The surface covered by this nanobody lay mostly across a set of strands, with loops at its margins, and mixed aromatic side chains with many charged and polar ones. It belonged to a bacterial transmembrane anchor protein, of which the sequence here may be a single domain. The structures and binding outcomes described below all came from computation, and none from experiment.

Target sequence: MIANEAPFQTKEMMLVLQPNEGAEIKAAMREGDSFVFTWKAEGGAVNFDMHGEPPNAGDQFSSYWRDREQTAAHGNFIAPFDGAHGWYWSNKGTQPVTVIVRVSGFFEKLYRP

Starting nanobody: EVQLVESGGGLVQPGGSLRLSCAASGFISQYSRISWVRQAPGKGLEWVSYIILFDDLTNYADSVKGRFTISRDNSKNTLYLQMNSLRAEDTASYYCARSRVDSVYFDVWGQGTLVTVSS

Backbone model:
Amino acid sequence: MIANEAPFQTKEMMLVLQPNEGAEIKAAMREGDSFVFTWKAEGGAVNFDMHGEPPNAGDQFSSYWRDREQTAAHGNFIAPFDGAHGWYWSNKGTQPVTVIVRVSGFFEKLYRP
Amino acid sequence: EVQLVESGGGLVQPGGSLRLSCAASGFISQYSRISWVRQAPGKGLEWVSYIILFDDLTNYADSVKGRFTISRDNSKNTLYLQMNSLRAEDTASYYCARSRVDSVYFDVWGQGTLVTVSS
């Protein structure tokens, strides 16, 4: 069976958060697409929220996992619906923090919204 | 659909204070950034302040830092801009606007409220 509309791929993205900044990275996915991920923060801890946004749903979001003052997280994710699925990170500290995320699996693209 | 409505503008003397409100109708995602942006007569837009709703991260333009405070009341779906020690150069139409975090594009704008700082 050919079940993969998106190719298997590995992507890495980086962002720098100055104090009191927040940013997102998202994967465009179809329902049932899956990936494994790891992210890490260098320079300090971050708060994060992993969530999904269906298309044309206004401001509807589904939060999957959130935590405070973490420096890394890892997991396996299966998209429960078509849409954008990813992470928000924020830096409430006083020093710049670099967040690096690596994603391996099936998704259309990994991007900054 | 989300709408933003500003209020609280008016005439105030230099050194005075004023509190602007930005009332939201509809649901605003926690992953939104709400900004105050102002436009002085005959000038371009100047960013003033923002708050990121997820964890109340705030930031300010240097020209207002220490004098203005952005805050919100979750129970009223309303944001505030407390403006203290007002100066003539603060005279402007003040807008609240929504974007996604870290985006330079605003997708919802209020209609604005005029603040005039004059003797």

Numbering runs sequentially along each chain, without an antibody scheme. Substituted residues are always the binder's, and the partners they touch are the target's.

At the start, the binder's CDR1 loop lay against target Asp49, His51, Asp59 and Phe61. CDR2 covered target Asn20, Glu21, Tyr88, Ser90 and Lys92, while CDR3 reached Gly22, Ala23 and several charged residues. A script made each candidate from the working design, the best sequence so far, against which it was then compared.

The first candidate had tyrosine in place of Arg100, a CDR3 residue that formed salt bridges with target Glu24 and Glu53 while sitting near the like-charged Lys26. The variant showed poorer predicted binding and was set aside. It could not be placed reliably on the target. A neutral ring cannot form salt bridges, and their loss probably outweighed any relief from repulsion by Lys26.

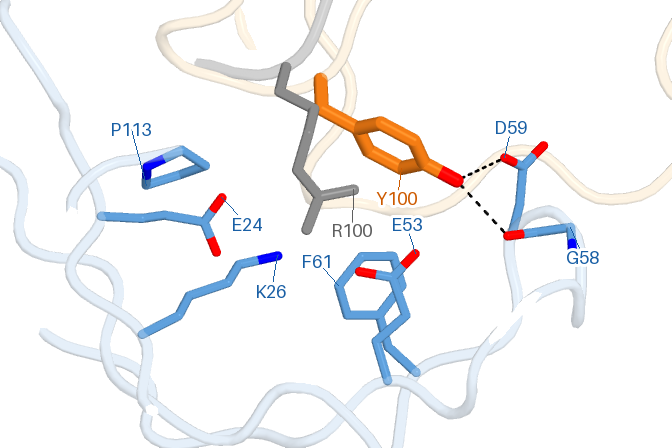
Tyrosine in place of Arg100 near target Glu24, Lys26 and Glu53, with the old side chain gray, the new one orange and target residues blue. Dashes in these pictures mark polar contacts in a single prediction; only those that persist from model to model count as bonds in the text.

Next came leucine in place of Gln30, which grazed target Arg66 from CDR1, and glutamate in place of Ile52, which rested on Tyr88 from CDR2. The pair helped predicted binding and entered the working design. Leu30 lay against Phe61, a natural partner for a nonpolar side chain, and Glu52 hydrogen-bonded to Tyr88 and the Gly22 backbone. Binder Asp55 traded its hydrogen bond with Tyr88 for one with Asn47, and binder Asn59 bonded to the Asn20 backbone. The gain could not be assigned to either substitution alone.

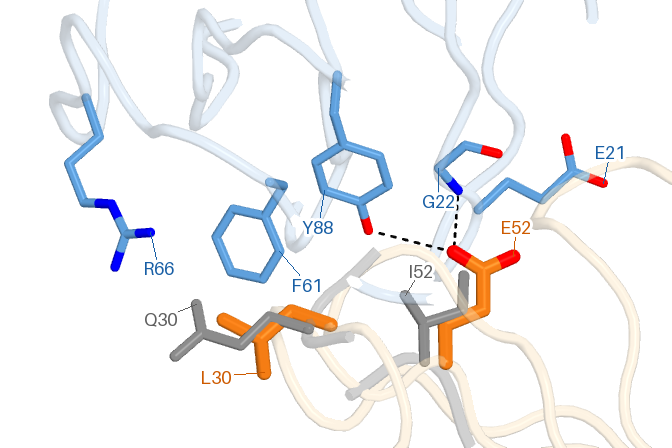
Leucine in place of Gln30 and glutamate in place of Ile52, with target Gly22, Phe61, Arg66 and Tyr88.

Leucine in place of Ser29 was combined with tyrosine in place of Arg98. The CDR1 serine had leaned on target Asp59, and the CDR3 arginine formed a salt bridge with it. The candidate was expected to have much lower affinity and was dropped. No convincing complex emerged. Asp59 had lost a countercharge and gained a greasy neighbor, and either could have been responsible.

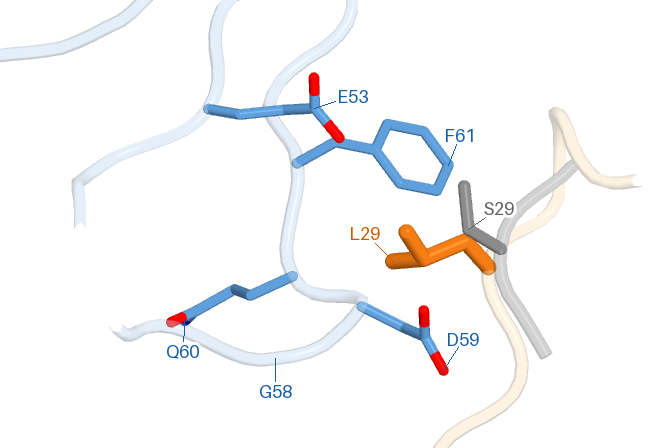
Leucine in place of Ser29, overlaid on the earlier design's pose beside target Asp59 and Phe61.

Isoleucine in place of Leu57 altered a CDR2 side chain nestled against target Asn20, Glu21, Ser90 and Lys92. Grafting it onto the working design greatly loosened the predicted grip and left the binder's position uncertain, so leucine stayed. The two residues are isomers, but isoleucine branches closer to the backbone, which suggests that shape mattered here beyond hydrophobicity.

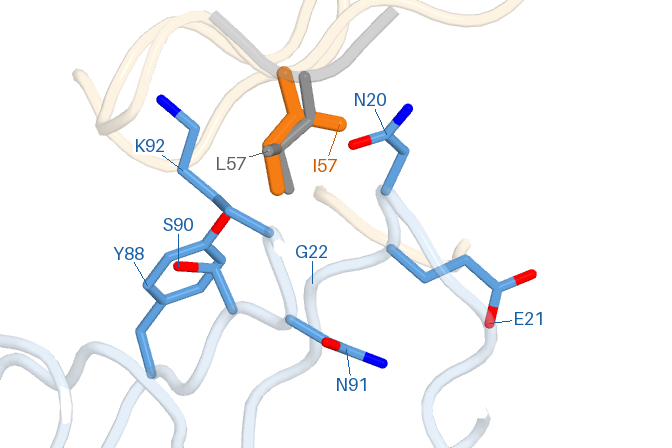
Isoleucine in place of Leu57, with target Asn20, Glu21, Ser90 and Lys92.

Leucine in place of Glu52 changed the residue that hydrogen-bonded to target Tyr88 and the Gly22 backbone. This variant showed far better predicted binding and became the working design. Leu52 rested against Glu21. The backbone of binder Thr58 gained a hydrogen bond to Asn20 and binder Val101 settled onto Gly22, although binder Asp55 lost its contacts with Lys92 and its packing against Ser90. Glutamate may have paid too much for its hydrogen bonds, since it held a negative charge near the acidic Glu21, whereas leucine could fill the space without one.

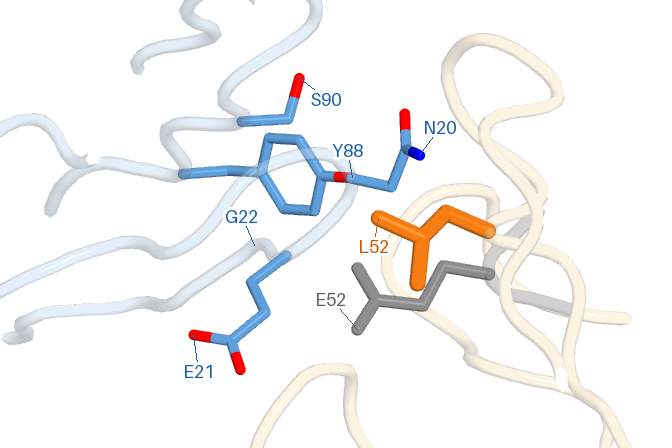
Leucine in place of Glu52, with target Glu21, Gly22 and Tyr88.

Proline in place of Leu52 then changed the same position, now in contact with target Glu21. It badly hurt predicted binding and was not kept. The model found no dependable way to seat this binder. Proline has less reach, lacks a backbone amide hydrogen and restricts the chain, so it may have distorted CDR2.

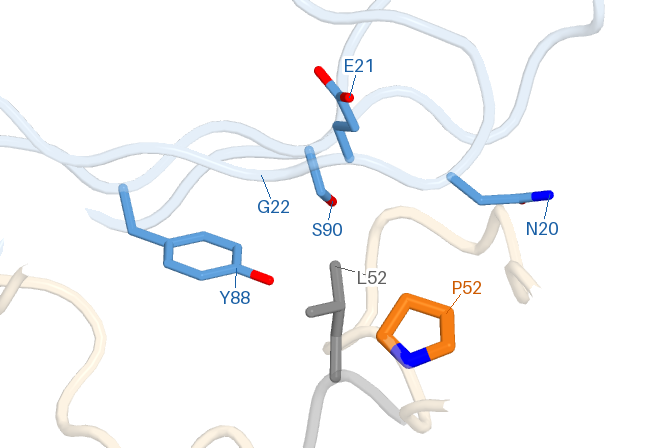
Proline in place of Leu52, overlaid on the earlier design's pose near target Glu21, Gly22 and Tyr88.

Arginine in place of Tyr31 replaced a CDR1 residue that hydrogen-bonded to target Asp49 and lay against Asp49, His51, Phe61 and Tyr88. It was expected to lower affinity sharply, and tyrosine was retained. The binding geometry was left unresolved. Arginine might seem a good match for Asp49, but its flexible, charged chain probably could not stand in for a ring among aromatic neighbors.

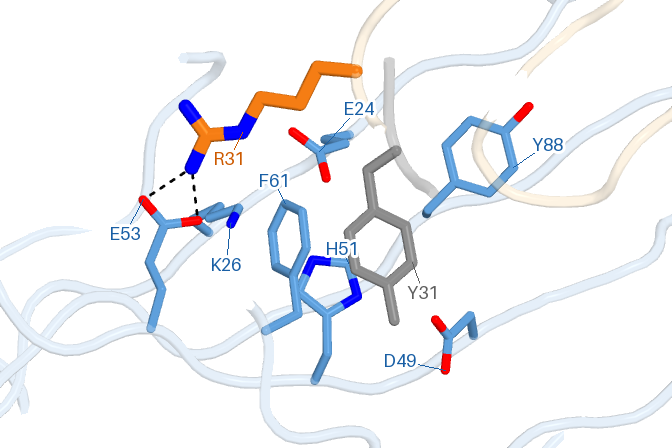
Arginine in place of Tyr31, with target Asp49, His51, Phe61 and Tyr88.

Phenylalanine in place of Asp55 changed the CDR2 residue hydrogen-bonded to target Asn47 and Ser90. Adding it loosened the modelled grip severely, with no trustworthy arrangement of the two proteins, and it was discarded. Phenylalanine cannot make those bonds, and its bulk was probably unwelcome among small polar partners.

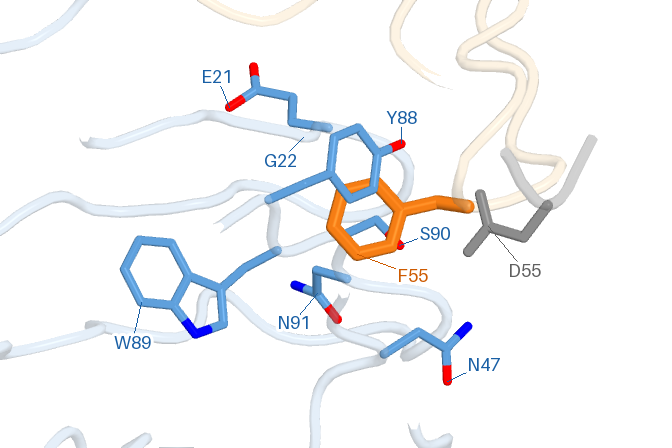
Phenylalanine in place of Asp55, overlaid on the earlier design's pose near target Asn47 and Ser90.

Another candidate put methionine in place of Leu52, the residue resting on target Glu21. It showed much poorer predicted binding, so leucine remained. Met52 lay against Gly22 instead, and binder Val101 lost its contact there. Binder Asp55 switched a hydrogen bond from Asn47 to Tyr88, and binder Asn59 bonded to the Asn20 backbone. The longer, unbranched chain may have unsettled its neighbors, though these shifts do not fully explain so large a loss.

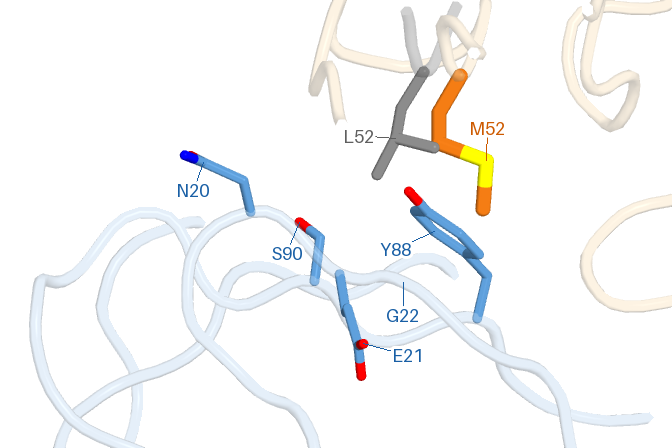
Methionine in place of Leu52, with target Glu21, Gly22 and Tyr88.

Then came lysine in place of Ile28, a CDR1 residue that only brushed target Asp59, with leucine in place of Asp55, the hydrogen-bonding partner of Asn47 and Ser90. Together they hurt predicted binding greatly and were rejected. No clear docking arrangement appeared. Losing the polar group at position 55 was a plausible cause, as with phenylalanine, but lysine's share was unknown.

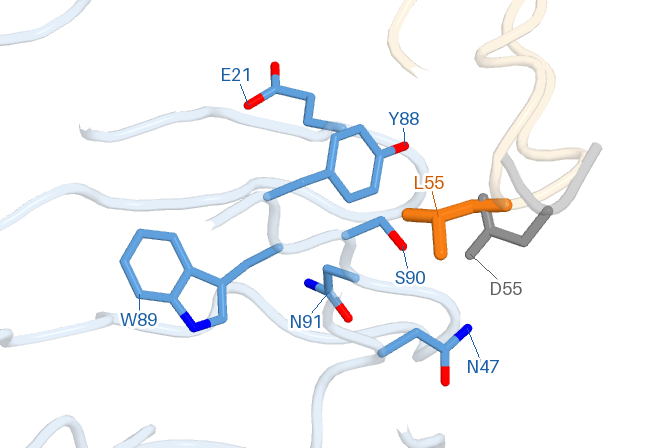
Leucine in place of Asp55, overlaid on the earlier design's pose near target Asn47, Tyr88 and Ser90.

Leucine in place of Phe27 changed a CDR1 side chain lying on target Asp59 and Phe61. It was expected to raise affinity and was carried into the working design. Leu27 kept the contact with Asp59 and touched Gln60 instead of Phe61. The smaller side chain may have followed this target loop more comfortably, although the contacts alone gave no clear reason for the gain.

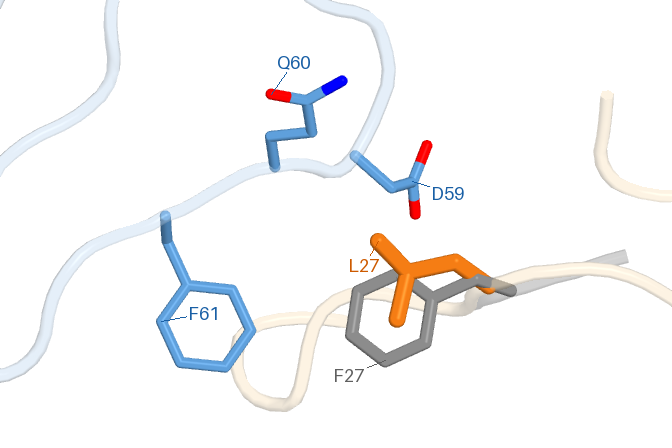
Leucine in place of Phe27, with target Asp59, Gln60 and Phe61.

Phenylalanine in place of Tyr50 accompanied aspartate in place of Phe54, both in CDR2. The tyrosine had hydrogen-bonded to the backbone of target Asn20, and Phe54 lay against Asp49, Arg66 and Tyr88. The pair greatly loosened the predicted grip and was abandoned. The model could not settle on a complex. One substitution removed a bonding hydroxyl and the other exchanged a ring for a negative charge near Asp49, so either might have done the damage.

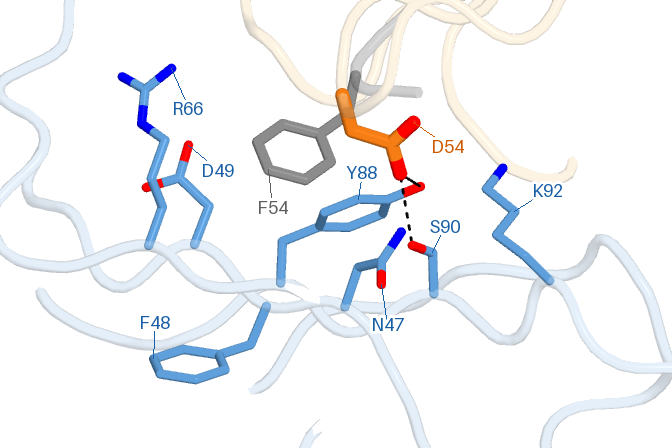
Aspartate in place of Phe54, with target Asp49, Arg66 and Tyr88.

Valine in place of Ile28 shortened a side chain that scarcely reached target Asp59. The variant showed essentially unchanged predicted binding, and the working design kept isoleucine. Valine made the same glancing contact, suggesting that the missing carbon had contributed little.

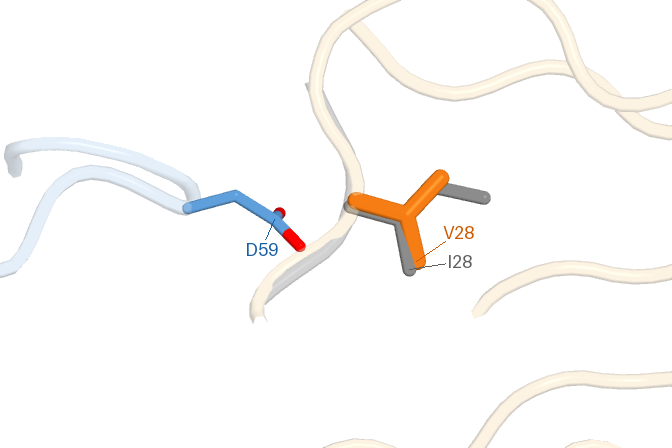
Valine in place of Ile28, beside target Asp59.

The next pairing was tyrosine in place of Asp55 and alanine in place of Thr58, both in CDR2. The aspartate had bonded to target Asn47 and Ser90, and the threonine's backbone to Asn20. The pairing did heavy harm to predicted binding, gave no credible placement and went no further. Alanine can still make a backbone hydrogen bond, which cast more suspicion on the bulky tyrosine, though the effects were not separated.

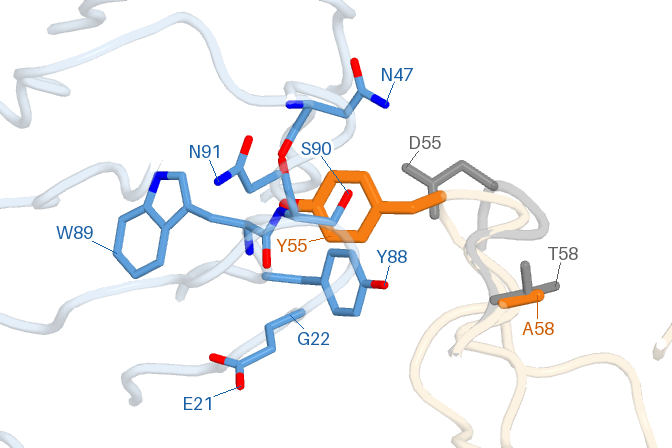
Tyrosine in place of Asp55, overlaid on the earlier design's pose, and alanine in place of Thr58, with target Asn47 and Ser90.

Methionine in place of Leu30, which touched target Phe61, was tried with leucine in place of Phe54, which touched Asp49, Arg66 and Tyr88. Affinity was expected to fall steeply, and neither was adopted. The binder shifted on the target. Met30 met Arg66, while Leu54 stayed against Asp49 and Tyr88 and bonded to Arg66 through its backbone. Binder Tyr31 gained a hydrogen bond to Ser63, and binder Leu52 and Asp55 reached Tyr88, but binder Leu27 lost Asp59 and Gln60, and binder Ser29 lost its backbone bond to Asp59. The new contacts apparently did not repay that loosening of CDR1.

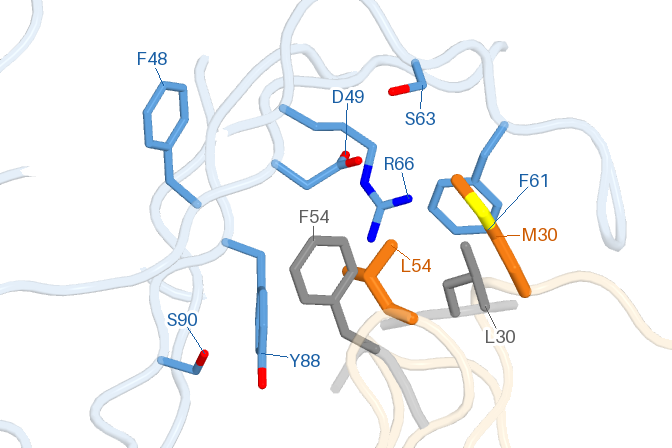
Methionine in place of Leu30 and leucine in place of Phe54, with target Asp49, Phe61, Arg66 and Tyr88.

Threonine in place of Ser29 came with serine in place of Tyr31. Ser29 had rested on target Asp59 and bonded to it through the backbone, while Tyr31 engaged Asp49, His51, Phe61 and Tyr88. Grafting both on weakened the predicted grip drastically, so the working design stood. Thr29 merely skimmed Gly58, Ser31 hardly reached Glu24, and binder Asp102 in CDR3 lost a hydrogen bond to the Glu24 backbone. Removing the ring probably left a gap, though threonine may also have contributed.

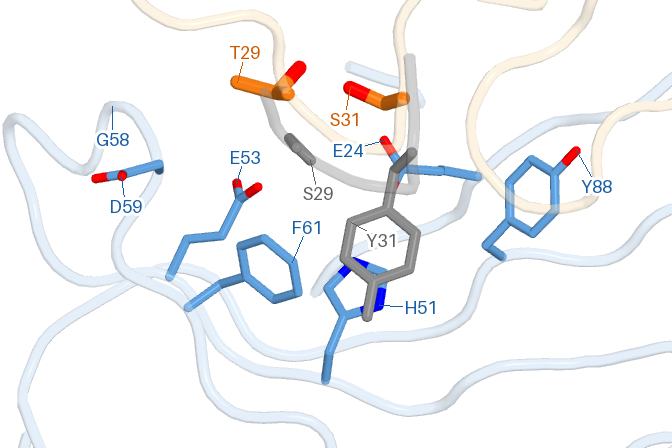
Threonine in place of Ser29 and serine in place of Tyr31, with target Glu24, His51, Gly58, Asp59 and Phe61.

Serine in place of Asp55 was joined by phenylalanine in place of Leu57. The aspartate had bonded to target Asn47 and Ser90, and the leucine now lay against Asn20 and Lys92. This variant showed far poorer predicted binding and was passed over. Its position on the target was indeterminate. Serine may have been too short to reach both partners, or phenylalanine too bulky for leucine's space.

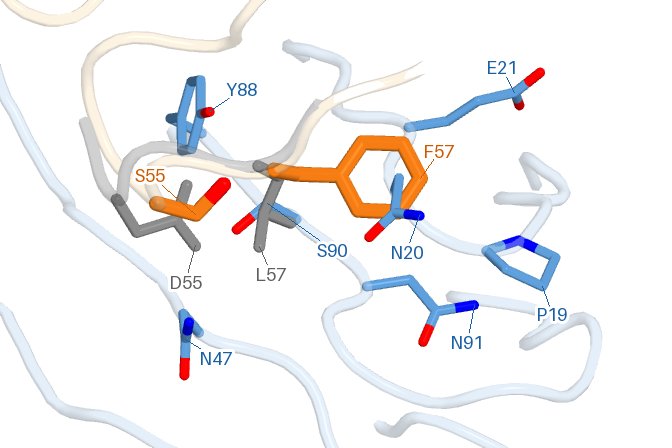
Serine in place of Asp55 and phenylalanine in place of Leu57, overlaid on the earlier design's pose near target Asn20, Asn47 and Ser90.

Attention turned to leucine in place of Tyr50, whose side chain hydrogen-bonded to the backbone of target Asn20. It hurt predicted binding severely, and tyrosine stayed. Leu50 made no consistent contact with the target, and a new bond from binder Asn59 to the same backbone did not compensate. The position seemed to need tyrosine's reach, its hydroxyl, or both.

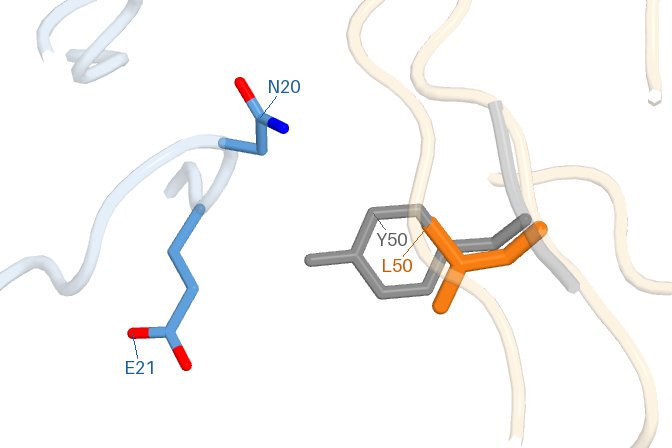
Leucine in place of Tyr50, with target Asn20 and Glu21.

Tryptophan in place of Ser29, a partner of target Asp59, was paired with tyrosine in place of Leu30, which rested on Phe61. The candidate was expected to have much lower affinity and was not kept. Trp29 lay on Asp59 without the backbone hydrogen bond, and Tyr30 touched Phe61 and Arg66, but binder Leu27 lost Asp59 and Gln60. The larger rings may together have pushed that end of CDR1 away.

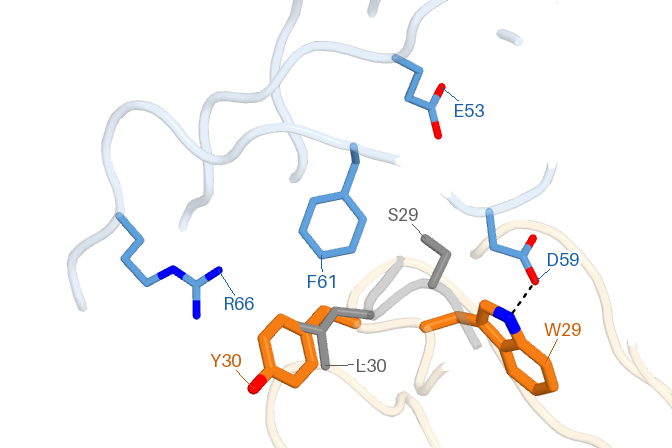
Tryptophan in place of Ser29 and tyrosine in place of Leu30, with target Asp59, Phe61 and Arg66.

The best design overall carried leucine in place of each of Phe27, Gln30 and Ile52. It was predicted to bind far better than the starting nanobody, and its interface was modelled with confidence.

Final nanobody: EVQLVESGGGLVQPGGSLRLSCAASGLISLYSRISWVRQAPGKGLEWVSYILLFDDLTNYADSVKGRFTISRDNSKNTLYLQMNSLRAEDTASYYCARSRVDSVYFDVWGQGTLVTVSS

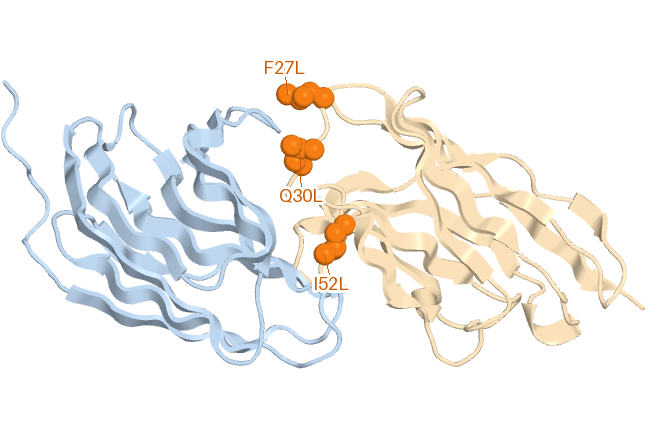
The whole final complex, with the target pale blue, the binder pale orange and side chains that differ from the start as orange spheres.

On this target, the predictions favored closely fitting side chains around a few polar anchors. In CDR1, they favored tyrosine at 31, whose ring met target His51, Phe61 and Tyr88 while its hydroxyl could bond to Asp49. Leucine at 27 suited target Asp59 and Gln60. A small serine at 29 and leucine at 30 completed the loop's fit, though neither was tested alone, and position 28 tolerated slight trimming.

In CDR2, the predictions favored tyrosine at 50 reaching the target's Asn20 backbone, aspartate at 55 bonding to Asn47 and Ser90, and leucine at both 52 and 57, where even methionine and isoleucine, respectively, fared badly. Phenylalanine at 54 covered target Asp49, Arg66 and Tyr88, but was only ever changed in pairs. In CDR3, they favored arginine at 100 facing target Glu24 and Glu53. The binder's Arg98 and Asp102 supplied further salt bridges, to Asp59 and Arg112, and its Val101 added packing, though their separate contributions were untested.

The predictions argued against removing the tyrosines at 31 or 50, putting a ring at 55, neutralizing position 100, placing an acid or proline at 52, and crowding CDR1 with large aromatics at 29 and 30.